The target is a winged helix-turn-helix domain-containing protein from Candidatus Bathyarchaeota.

Target sequence: MSLEDYAKSKLWPILVETVHALIMYTHHKTYTEEVILSEKPDVKPNELAAQLGIPLGEALVILHELEKQVK

Starting nanobody, numbered sequentially along its chain: QVQLQESGGGLVQAGGSLRLSCAASGRTISTYNVGWFRQAPGKEREFVAAVMGPDGRAYNADSVKGRFTISRDNAKNTVSLQMNSLKPEDTAVYYCAAEGYDSSAGGYSGYWGQGTQVTVSS

In silico complex, binder last:
């Protein structure tokens, strides 16, 4: 299932709200943007989740948001 | 359950140094994401620094880069924040926070400490 397919789910807004409530979400997103993507621009959600020790749902939201911010 | 206790806060002159410590009990935090946040009166809580869970890398907010150093001591189950070249703007309550998988808590869980006051006088 692609990142775009996840984002089309009716559950996506619920996941986003839950992820944004995680203590370290903002830091994990910044670290992903500044460090992880510099080292591995094509990192997959499951790889990000494993590397940071975070839930897949947080990784999905982070990568989706950063993809949208690339402009 | 994880309990976090901060220590090392206090009053210090601008340009001085303090070392904060966050001691964890109840569960080993060696694979957790552990960080420091701070909140000044009338301001939102802001991220300061963290150690990444499994790989142990440190990341600092831009406002403290070059001045603060975070480290994790797995043998002591603690995370420390060395704060150098302190400025009055660093005055805040500093909170330790940890996130990680905790099967006794039903999965991925987050915990906050009580906070320790740091006051930097000019």
């Amino acid at each position: 299932m692609s990142l775009e397919d996840y984002a089309k789910s009716k559950l996506w807004p619920i996941l986003v709200e839950t992820v944004h409530a995680l203590i370290m979400y903002t830091h994990h997103k910044t670290y992903t943007e500044e460090v992880i993507l510099s080292e591995k621009p094509d990192v997959k959600p499951n790889e990000l989740a494993a590397q940071l020790g975070i839930p897949l749902g947080e990784a999905l939201v982070i990568l989706h948001e950063l993809e949208k911010q690339v402009k | 359950q994880v309990q976090l206790q901060e220590s090392g806060g206090g009053l210090v002159q601008a340009g001085g140094s303090l070392r904060l410590s966050c001691a964890a009990s109840g569960r080993t935090i060696s694979t957790y994401n552990v960080g420091w946040f701070r909140q000044a009166p009338g301001k939102e809580r802001e991220f300061v620094a963290a150690v990444m869970g499994p790989d142990g890398r440190a990341y600092n907010a831009d406002s403290v880069k070059g001045r603060f150093t975070i480290s994790r001591d797995n043998a002591k189950n603690t995370v420390s924040l060395q704060m150098n070249s302190l400025k009055p703007e660093d005055t805040a309550v500093y909170y330790c926070a940890a996130e990680g998988y905790d099967s006794s808590a039903g999965g991925y869980s987050g915990y906050w400490g009580q906070g320790t006051q740091v006051t930097v006088s000019s």

All structures and binding effects here are model predictions, not experimental findings.

## Mutant P54N

Is P54N, in CDR2, expected to increase the binder's affinity for the target?

Prediction: Yes, an increase is expected. The binder's Pro54 rests against target loop residue Gly53 and the adjacent Leu52. Asparagine trades that packing for a hydrogen bond to the backbone of target Ala50. The bond may help, as may freeing CDR2 from proline's rigid ring. This mutant becomes the parent, the design on which the next replacement is made.

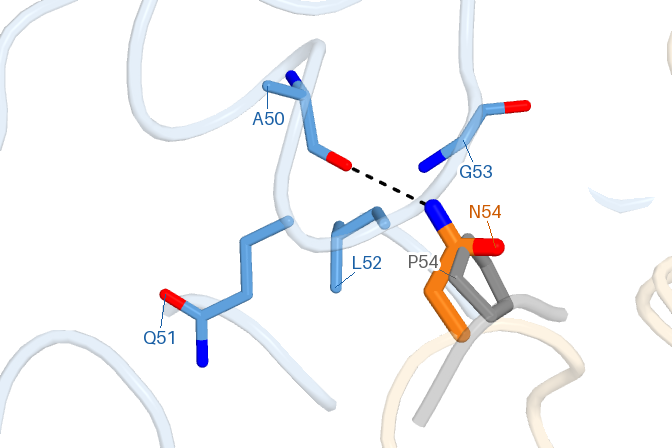
P54N near target Ala50, Gln51, Leu52 and Gly53, with the old side chain gray, the new one orange and target residues blue. In every panel, a dashed line is a polar contact in that particular model; the text follows the consensus of the predictions, so the two can differ.

## Mutant G35N

Is G35N, in CDR1, likely to hurt the interaction?

Prediction: Yes, badly. The binder's Gly35 only grazes target Met24, and with asparagine there the complex cannot be modelled reliably. Glycine has no side chain, so the position may simply lack room for one.

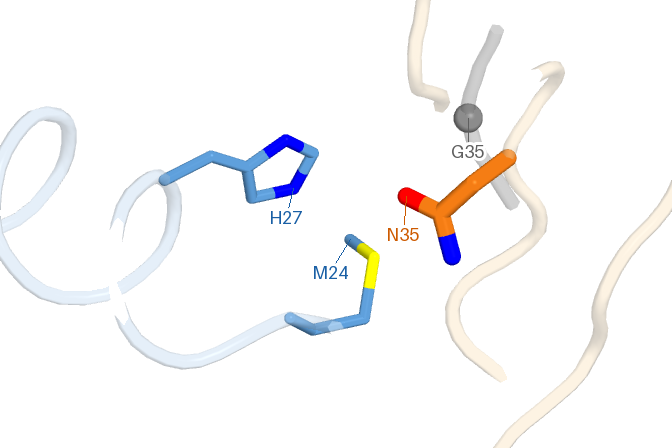
G35N near target Met24 and His27.

## Mutant R57Y

Compared with the parent, does R57Y in CDR2 improve binding?

Prediction: No, binding declines. The binder's Arg57 hydrogen-bonds to target Tyr31 and forms a salt bridge with target Glu39. Tyrosine lies against target Tyr31 and Val35 but makes neither polar link. A neutral ring seems a poor exchange for a positive charge beside this acidic residue.

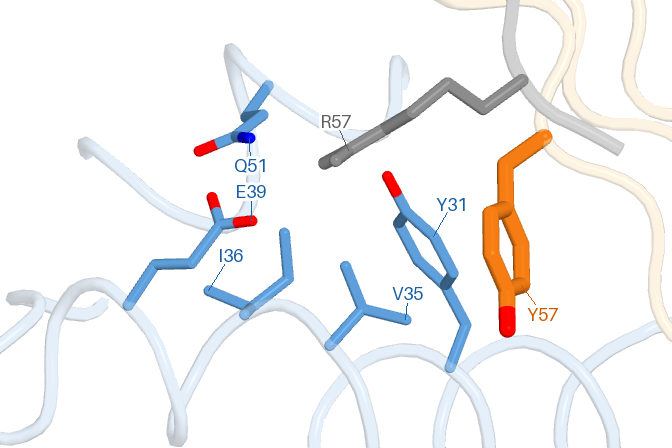
R57Y near target Tyr31, Val35 and Glu39.

## Mutant Y108L

Does Y108L, in CDR3, raise binding?

Prediction: It doesn't; it lowers it sharply. The binder's Tyr108 covers Ile54 and Pro55 in a target loop, and the leucine mutant finds no dependable binding position. Being hydrophobic is apparently not enough: this patch may need the reach and flat face of an aromatic ring.

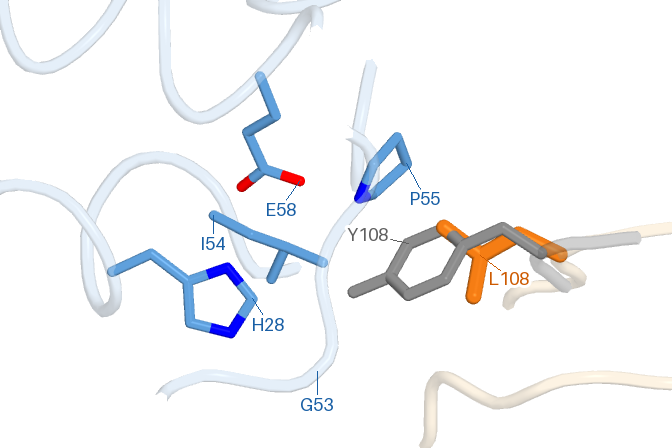
Y108L near target Ile54 and Pro55.

## Mutant A97D

Would A97D, at the base of CDR3, hurt how the binder holds the target?

Prediction: Yes, severely. The binder's Ala97 makes only glancing contact with target Ile23, and aspartate leaves the placement of the binder uncertain. A charge beside this hydrophobic residue would probably have to shed water without gaining a partner.

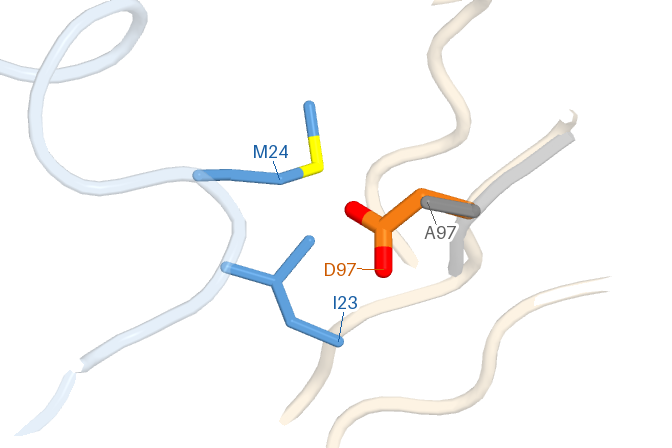
A97D, laid onto the parent's pose, near target Ile23 and Met24.

## Mutant N33T

Does N33T, in CDR1, tend to improve or spoil binding?

Prediction: It tends to improve it. The binder's Asn33 touches target Met24 and hydrogen-bonds to target His28 and the backbone of Leu52. Threonine gives up the backbone bond, keeps the other contacts and also packs against His28. Its hydroxyl and methyl groups plausibly suit this partly polar, partly greasy spot. Elsewhere, the binder's framework Phe37 gains contact with target His27. This mutant is the new parent.

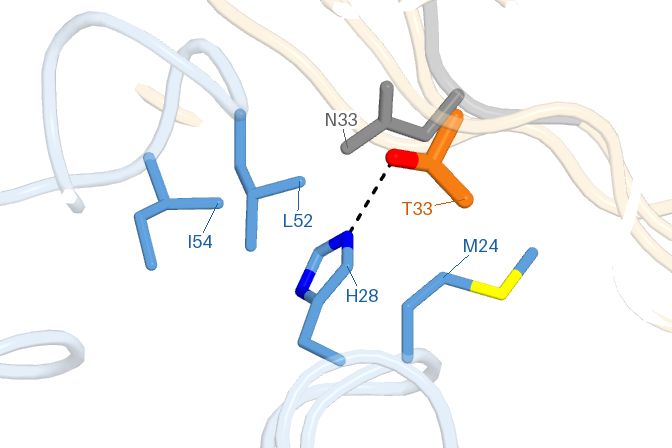
N33T near target Met24, His28 and Leu52.

## Mutant G53R

Should we expect higher affinity from G53R, in CDR2?

Prediction: No, a large decrease is expected. The binder's Gly53 just brushes the target from Gln51 to Gly53. Arginine adds a hydrogen bond to the backbone of target Ala50 and touches target Gly53. However, the binder's Asn54 loses its packing on that stretch, and its Phe37 leaves target His27. The long side chain seems to win contacts by displacing others.

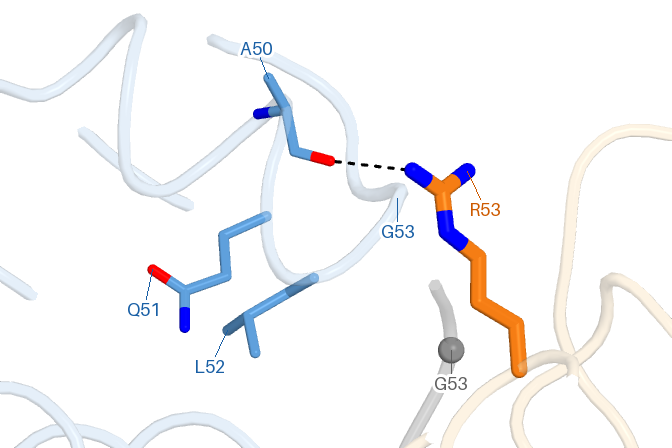
G53R near target Ala50, Gln51, Leu52 and Gly53.

## Mutant T33P

Is the interaction likely to suffer from T33P, in CDR1?

Prediction: Yes, considerably. Proline still sits against target His28 but loses threonine's hydrogen bond to it, along with the contact with target Met24. Proline has no hydroxyl and constrains the backbone, and either could contribute.

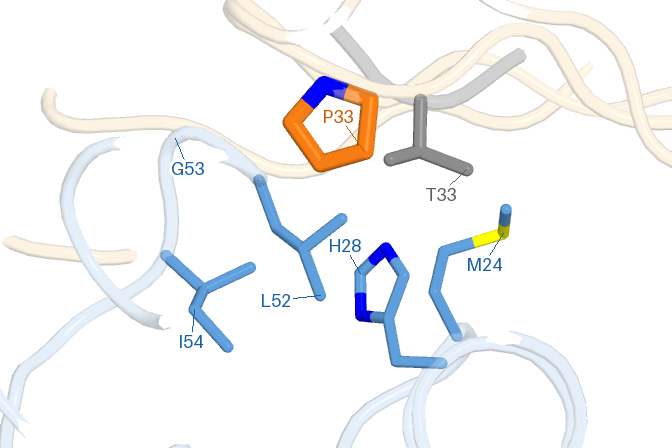
T33P near target Met24 and His28.

## Mutant D55N

Does the D55N version, altered in CDR2, bind better than the parent?

Prediction: No, binding declines. The binder's Asp55 both packs against and hydrogen-bonds to target Tyr31 and Gln51. Asparagine retains only the backbone-to-backbone bond with Gln51. Since the two residues have nearly the same shape, the difference probably lies in the carboxylate, a stronger hydrogen-bond acceptor than an amide.

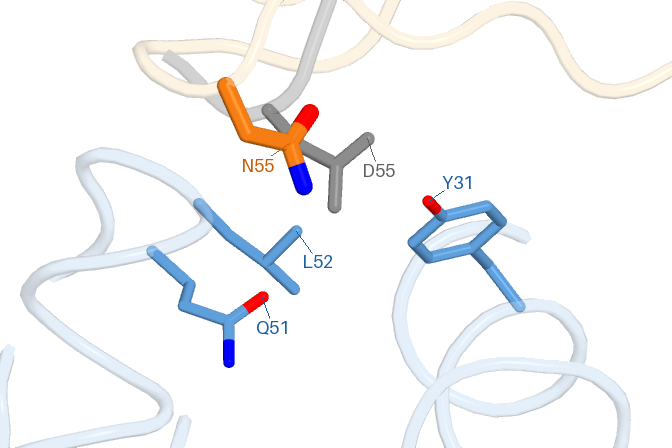
D55N near target Tyr31 and Gln51.

## Mutant Y59L

Does Y59L, in CDR2, raise binding?

Prediction: It does. The binder's Tyr59 lies along a target helix at Thr30, Tyr31 and Glu34, hydrogen-bonding to the glutamate. Leucine gives up that bond and settles against target His27 and Thr30. A compact hydrophobic fit appears to be worth more here than the polar contact. This mutant takes over as the parent.

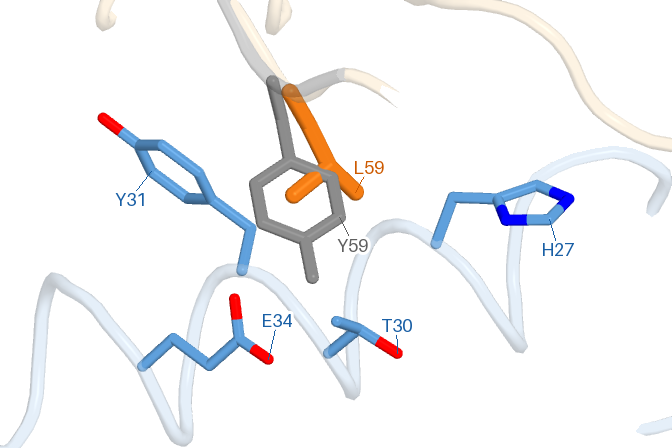
Y59L near target His27, Thr30, Tyr31 and Glu34.

## Mutant G53W

Would G53W, in CDR2, weaken the binder's grip?

Prediction: Yes, greatly. Where glycine hardly meets the target, tryptophan presses on target Leu52 and Gly53 and hydrogen-bonds to the Leu52 backbone. Meanwhile, the binder's Asn54 loses its contacts with target Ala50 and Leu52. As with arginine, bulk here seems to push the neighboring residue out of place.

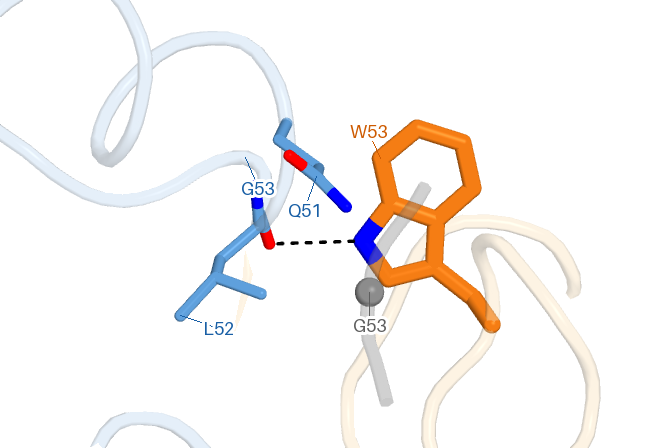
G53W near target Gln51, Leu52 and Gly53.

## Mutant L59T

Does L59T, in CDR2, improve binding or spoil it?

Prediction: It spoils it markedly. Threonine hydrogen-bonds to target His27 and touches His27 and Tyr31, but drops leucine's contact with target Thr30. The binder's Asp55 also loses its hydrogen bonds to target Gln51. Both leucine and tyrosine reach Thr30, so threonine may be too short or too polar to hold CDR2 in position.

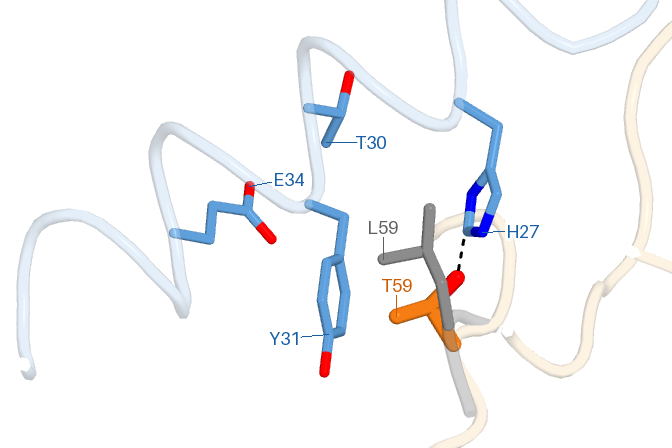
L59T near target His27, Thr30 and Tyr31.

## Mutant Y101S

Is Y101S, in CDR3, expected to increase affinity?

Prediction: No, little change is expected. The binder's Tyr101 leans on target Ile54 and Pro55, whereas serine makes no lasting contact. The binder's Tyr108 covers the same residues, which may make this ring dispensable. The parent keeps Tyr101.

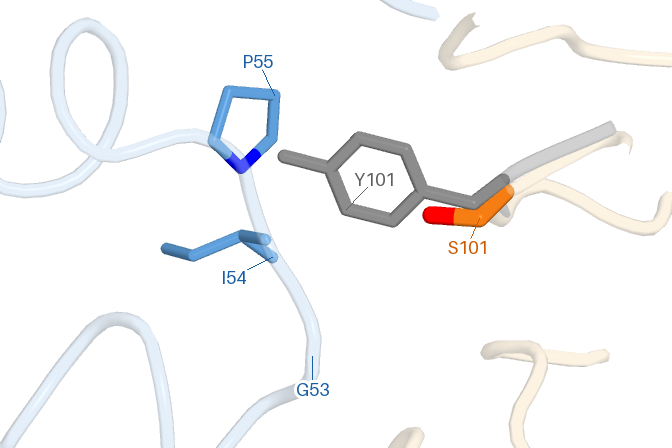
Y101S near target Ile54 and Pro55.

## Mutant D55T

Is D55T, in CDR2, likely to harm the interaction?

Prediction: Yes, substantially. Threonine keeps a hydrogen bond to target Tyr31 but loses aspartate's packing and all contact with target Gln51. The binder's Arg57 also stops hydrogen-bonding to Tyr31. Like asparagine, this neutral residue seems unable to sustain the network around the carboxylate.

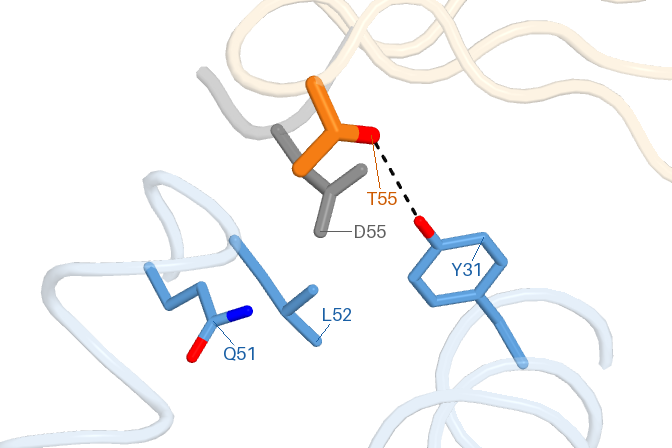
D55T near target Tyr31 and Gln51.

## Mutant G35L

Set against the parent, does G35L in CDR1 bind better?

Prediction: No, binding falls steeply. Replacing the glycine next to target Met24 again yields no trustworthy model of the complex. Polar asparagine and hydrophobic leucine fare alike, which points to size more than chemistry.

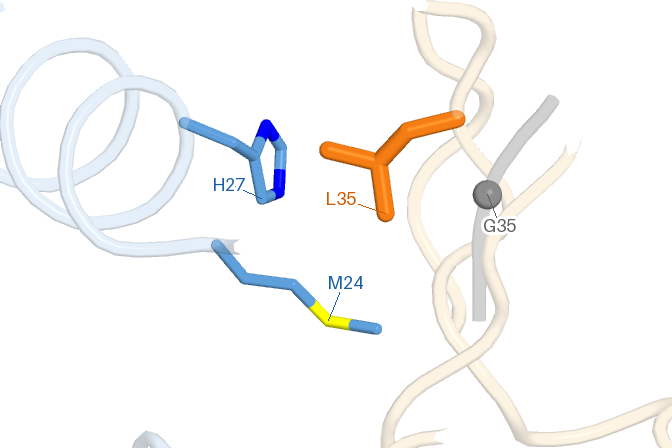
G35L near target Met24 and His27.

## Mutant T33N

Does T33N, which restores the starting residue in CDR1, raise binding?

Prediction: It doesn't; it lowers it greatly. Asparagine hydrogen-bonds to target His28 and the Leu52 backbone but lacks threonine's packing on target Met24 and His28. The binder's Phe37 also loses target His27. The extra hydrogen bond apparently cannot make up for the looser fit.

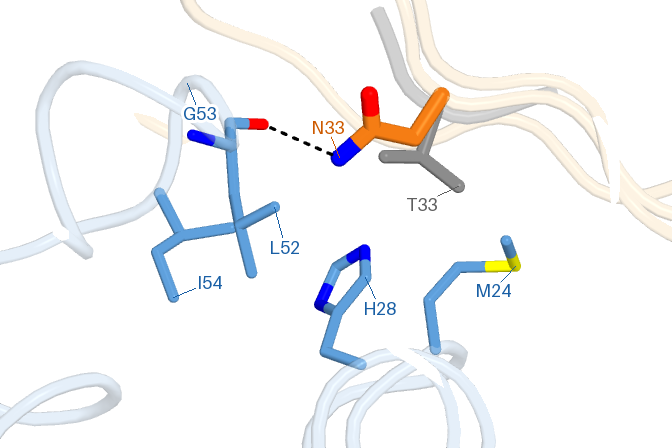
T33N near target Met24, His28 and Leu52.

## Mutant N54Y

Would N54Y, in CDR2, hurt binding?

Prediction: No, it likely has no real effect. Tyrosine forfeits the hydrogen bond to the backbone of target Ala50, keeps contact with target Leu52 and adds target Gly53. That bond is therefore probably replaceable. Proline packs on the same residues as tyrosine, so the earlier gain may owe something to removing its rigidity. The parent keeps Asn54.

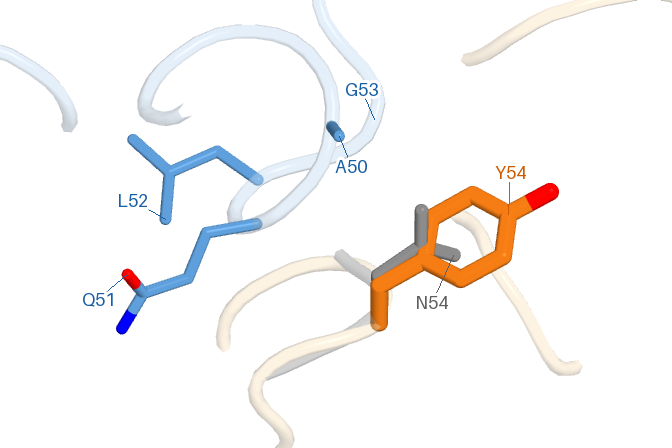
N54Y near target Ala50, Leu52 and Gly53.

## Mutant T33D

Does T33D, in CDR1, tend to help or harm binding?

Prediction: It tends to harm it severely. Aspartate preserves the hydrogen bond to target His28 but not threonine's packing on His28 and Met24, and the binder's Asn54 slips off target Ala50 and Leu52. Of the residues tried at position 33, only threonine combines that bond with packing on both partners, which may explain its advantage.

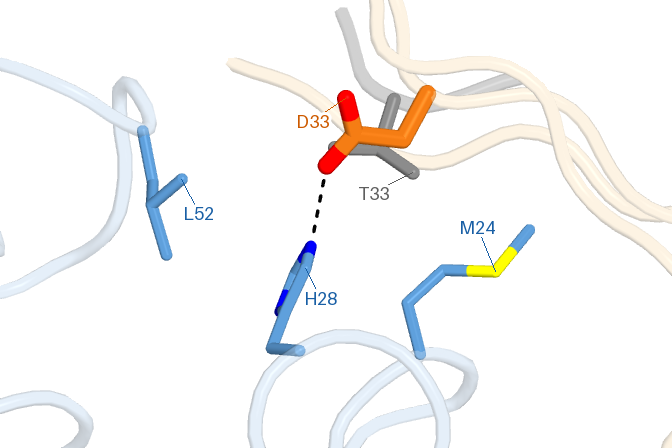
T33D near target Met24 and His28.

## What the predictions favor

The best design carries P54N, N33T and Y59L. It is predicted to bind far better than the starting nanobody, and its interface is modelled with confidence.

Final sequence: QVQLQESGGGLVQAGGSLRLSCAASGRTISTYTVGWFRQAPGKEREFVAAVMGNDGRALNADSVKGRFTISRDNAKNTVSLQMNSLKPEDTAVYYCAAEGYDSSAGGYSGYWGQGTQVTVSS

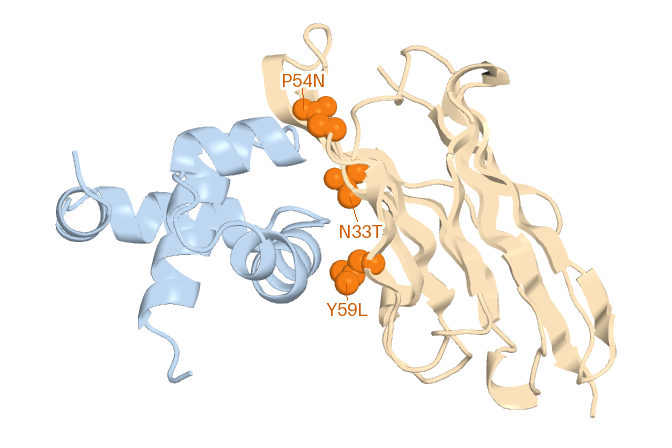
The final complex, with the target pale blue, the binder pale orange and the side chains that differ from the start as orange spheres.

The predictions favor hydrophobic cover for the target's loops. The binder's Phe37 and Trp112 meet target Ile23, while its Tyr108 spans target Leu22, Ile54 and Pro55. An aromatic ring appears important at binder position 108 but optional at 101. The binder's Glu99 hydrogen-bonds to the backbone of target Ile23 and Met24, though it sits near the like charge of target Glu58. Phe37, Trp112 and Glu99 are never varied, so their importance is untested.

Along the target's helices, the preferred binder residues are threonine at 33, for packing on Met24 and bonding to His28, and leucine at 59, for His27 and Thr30. Aspartate at 55 serves target Tyr31 and Gln51, and arginine at 57 pairs with target Glu39. Binder position 54 does about equally well with asparagine or tyrosine, and less well with proline.

The predictions argue against bulk in place of the binder's Gly35 or Gly53, a negative charge at 33 or 97, and loss of the charges at 55 and 57. They also disfavor gaining a hydrogen bond at the cost of an existing close fit.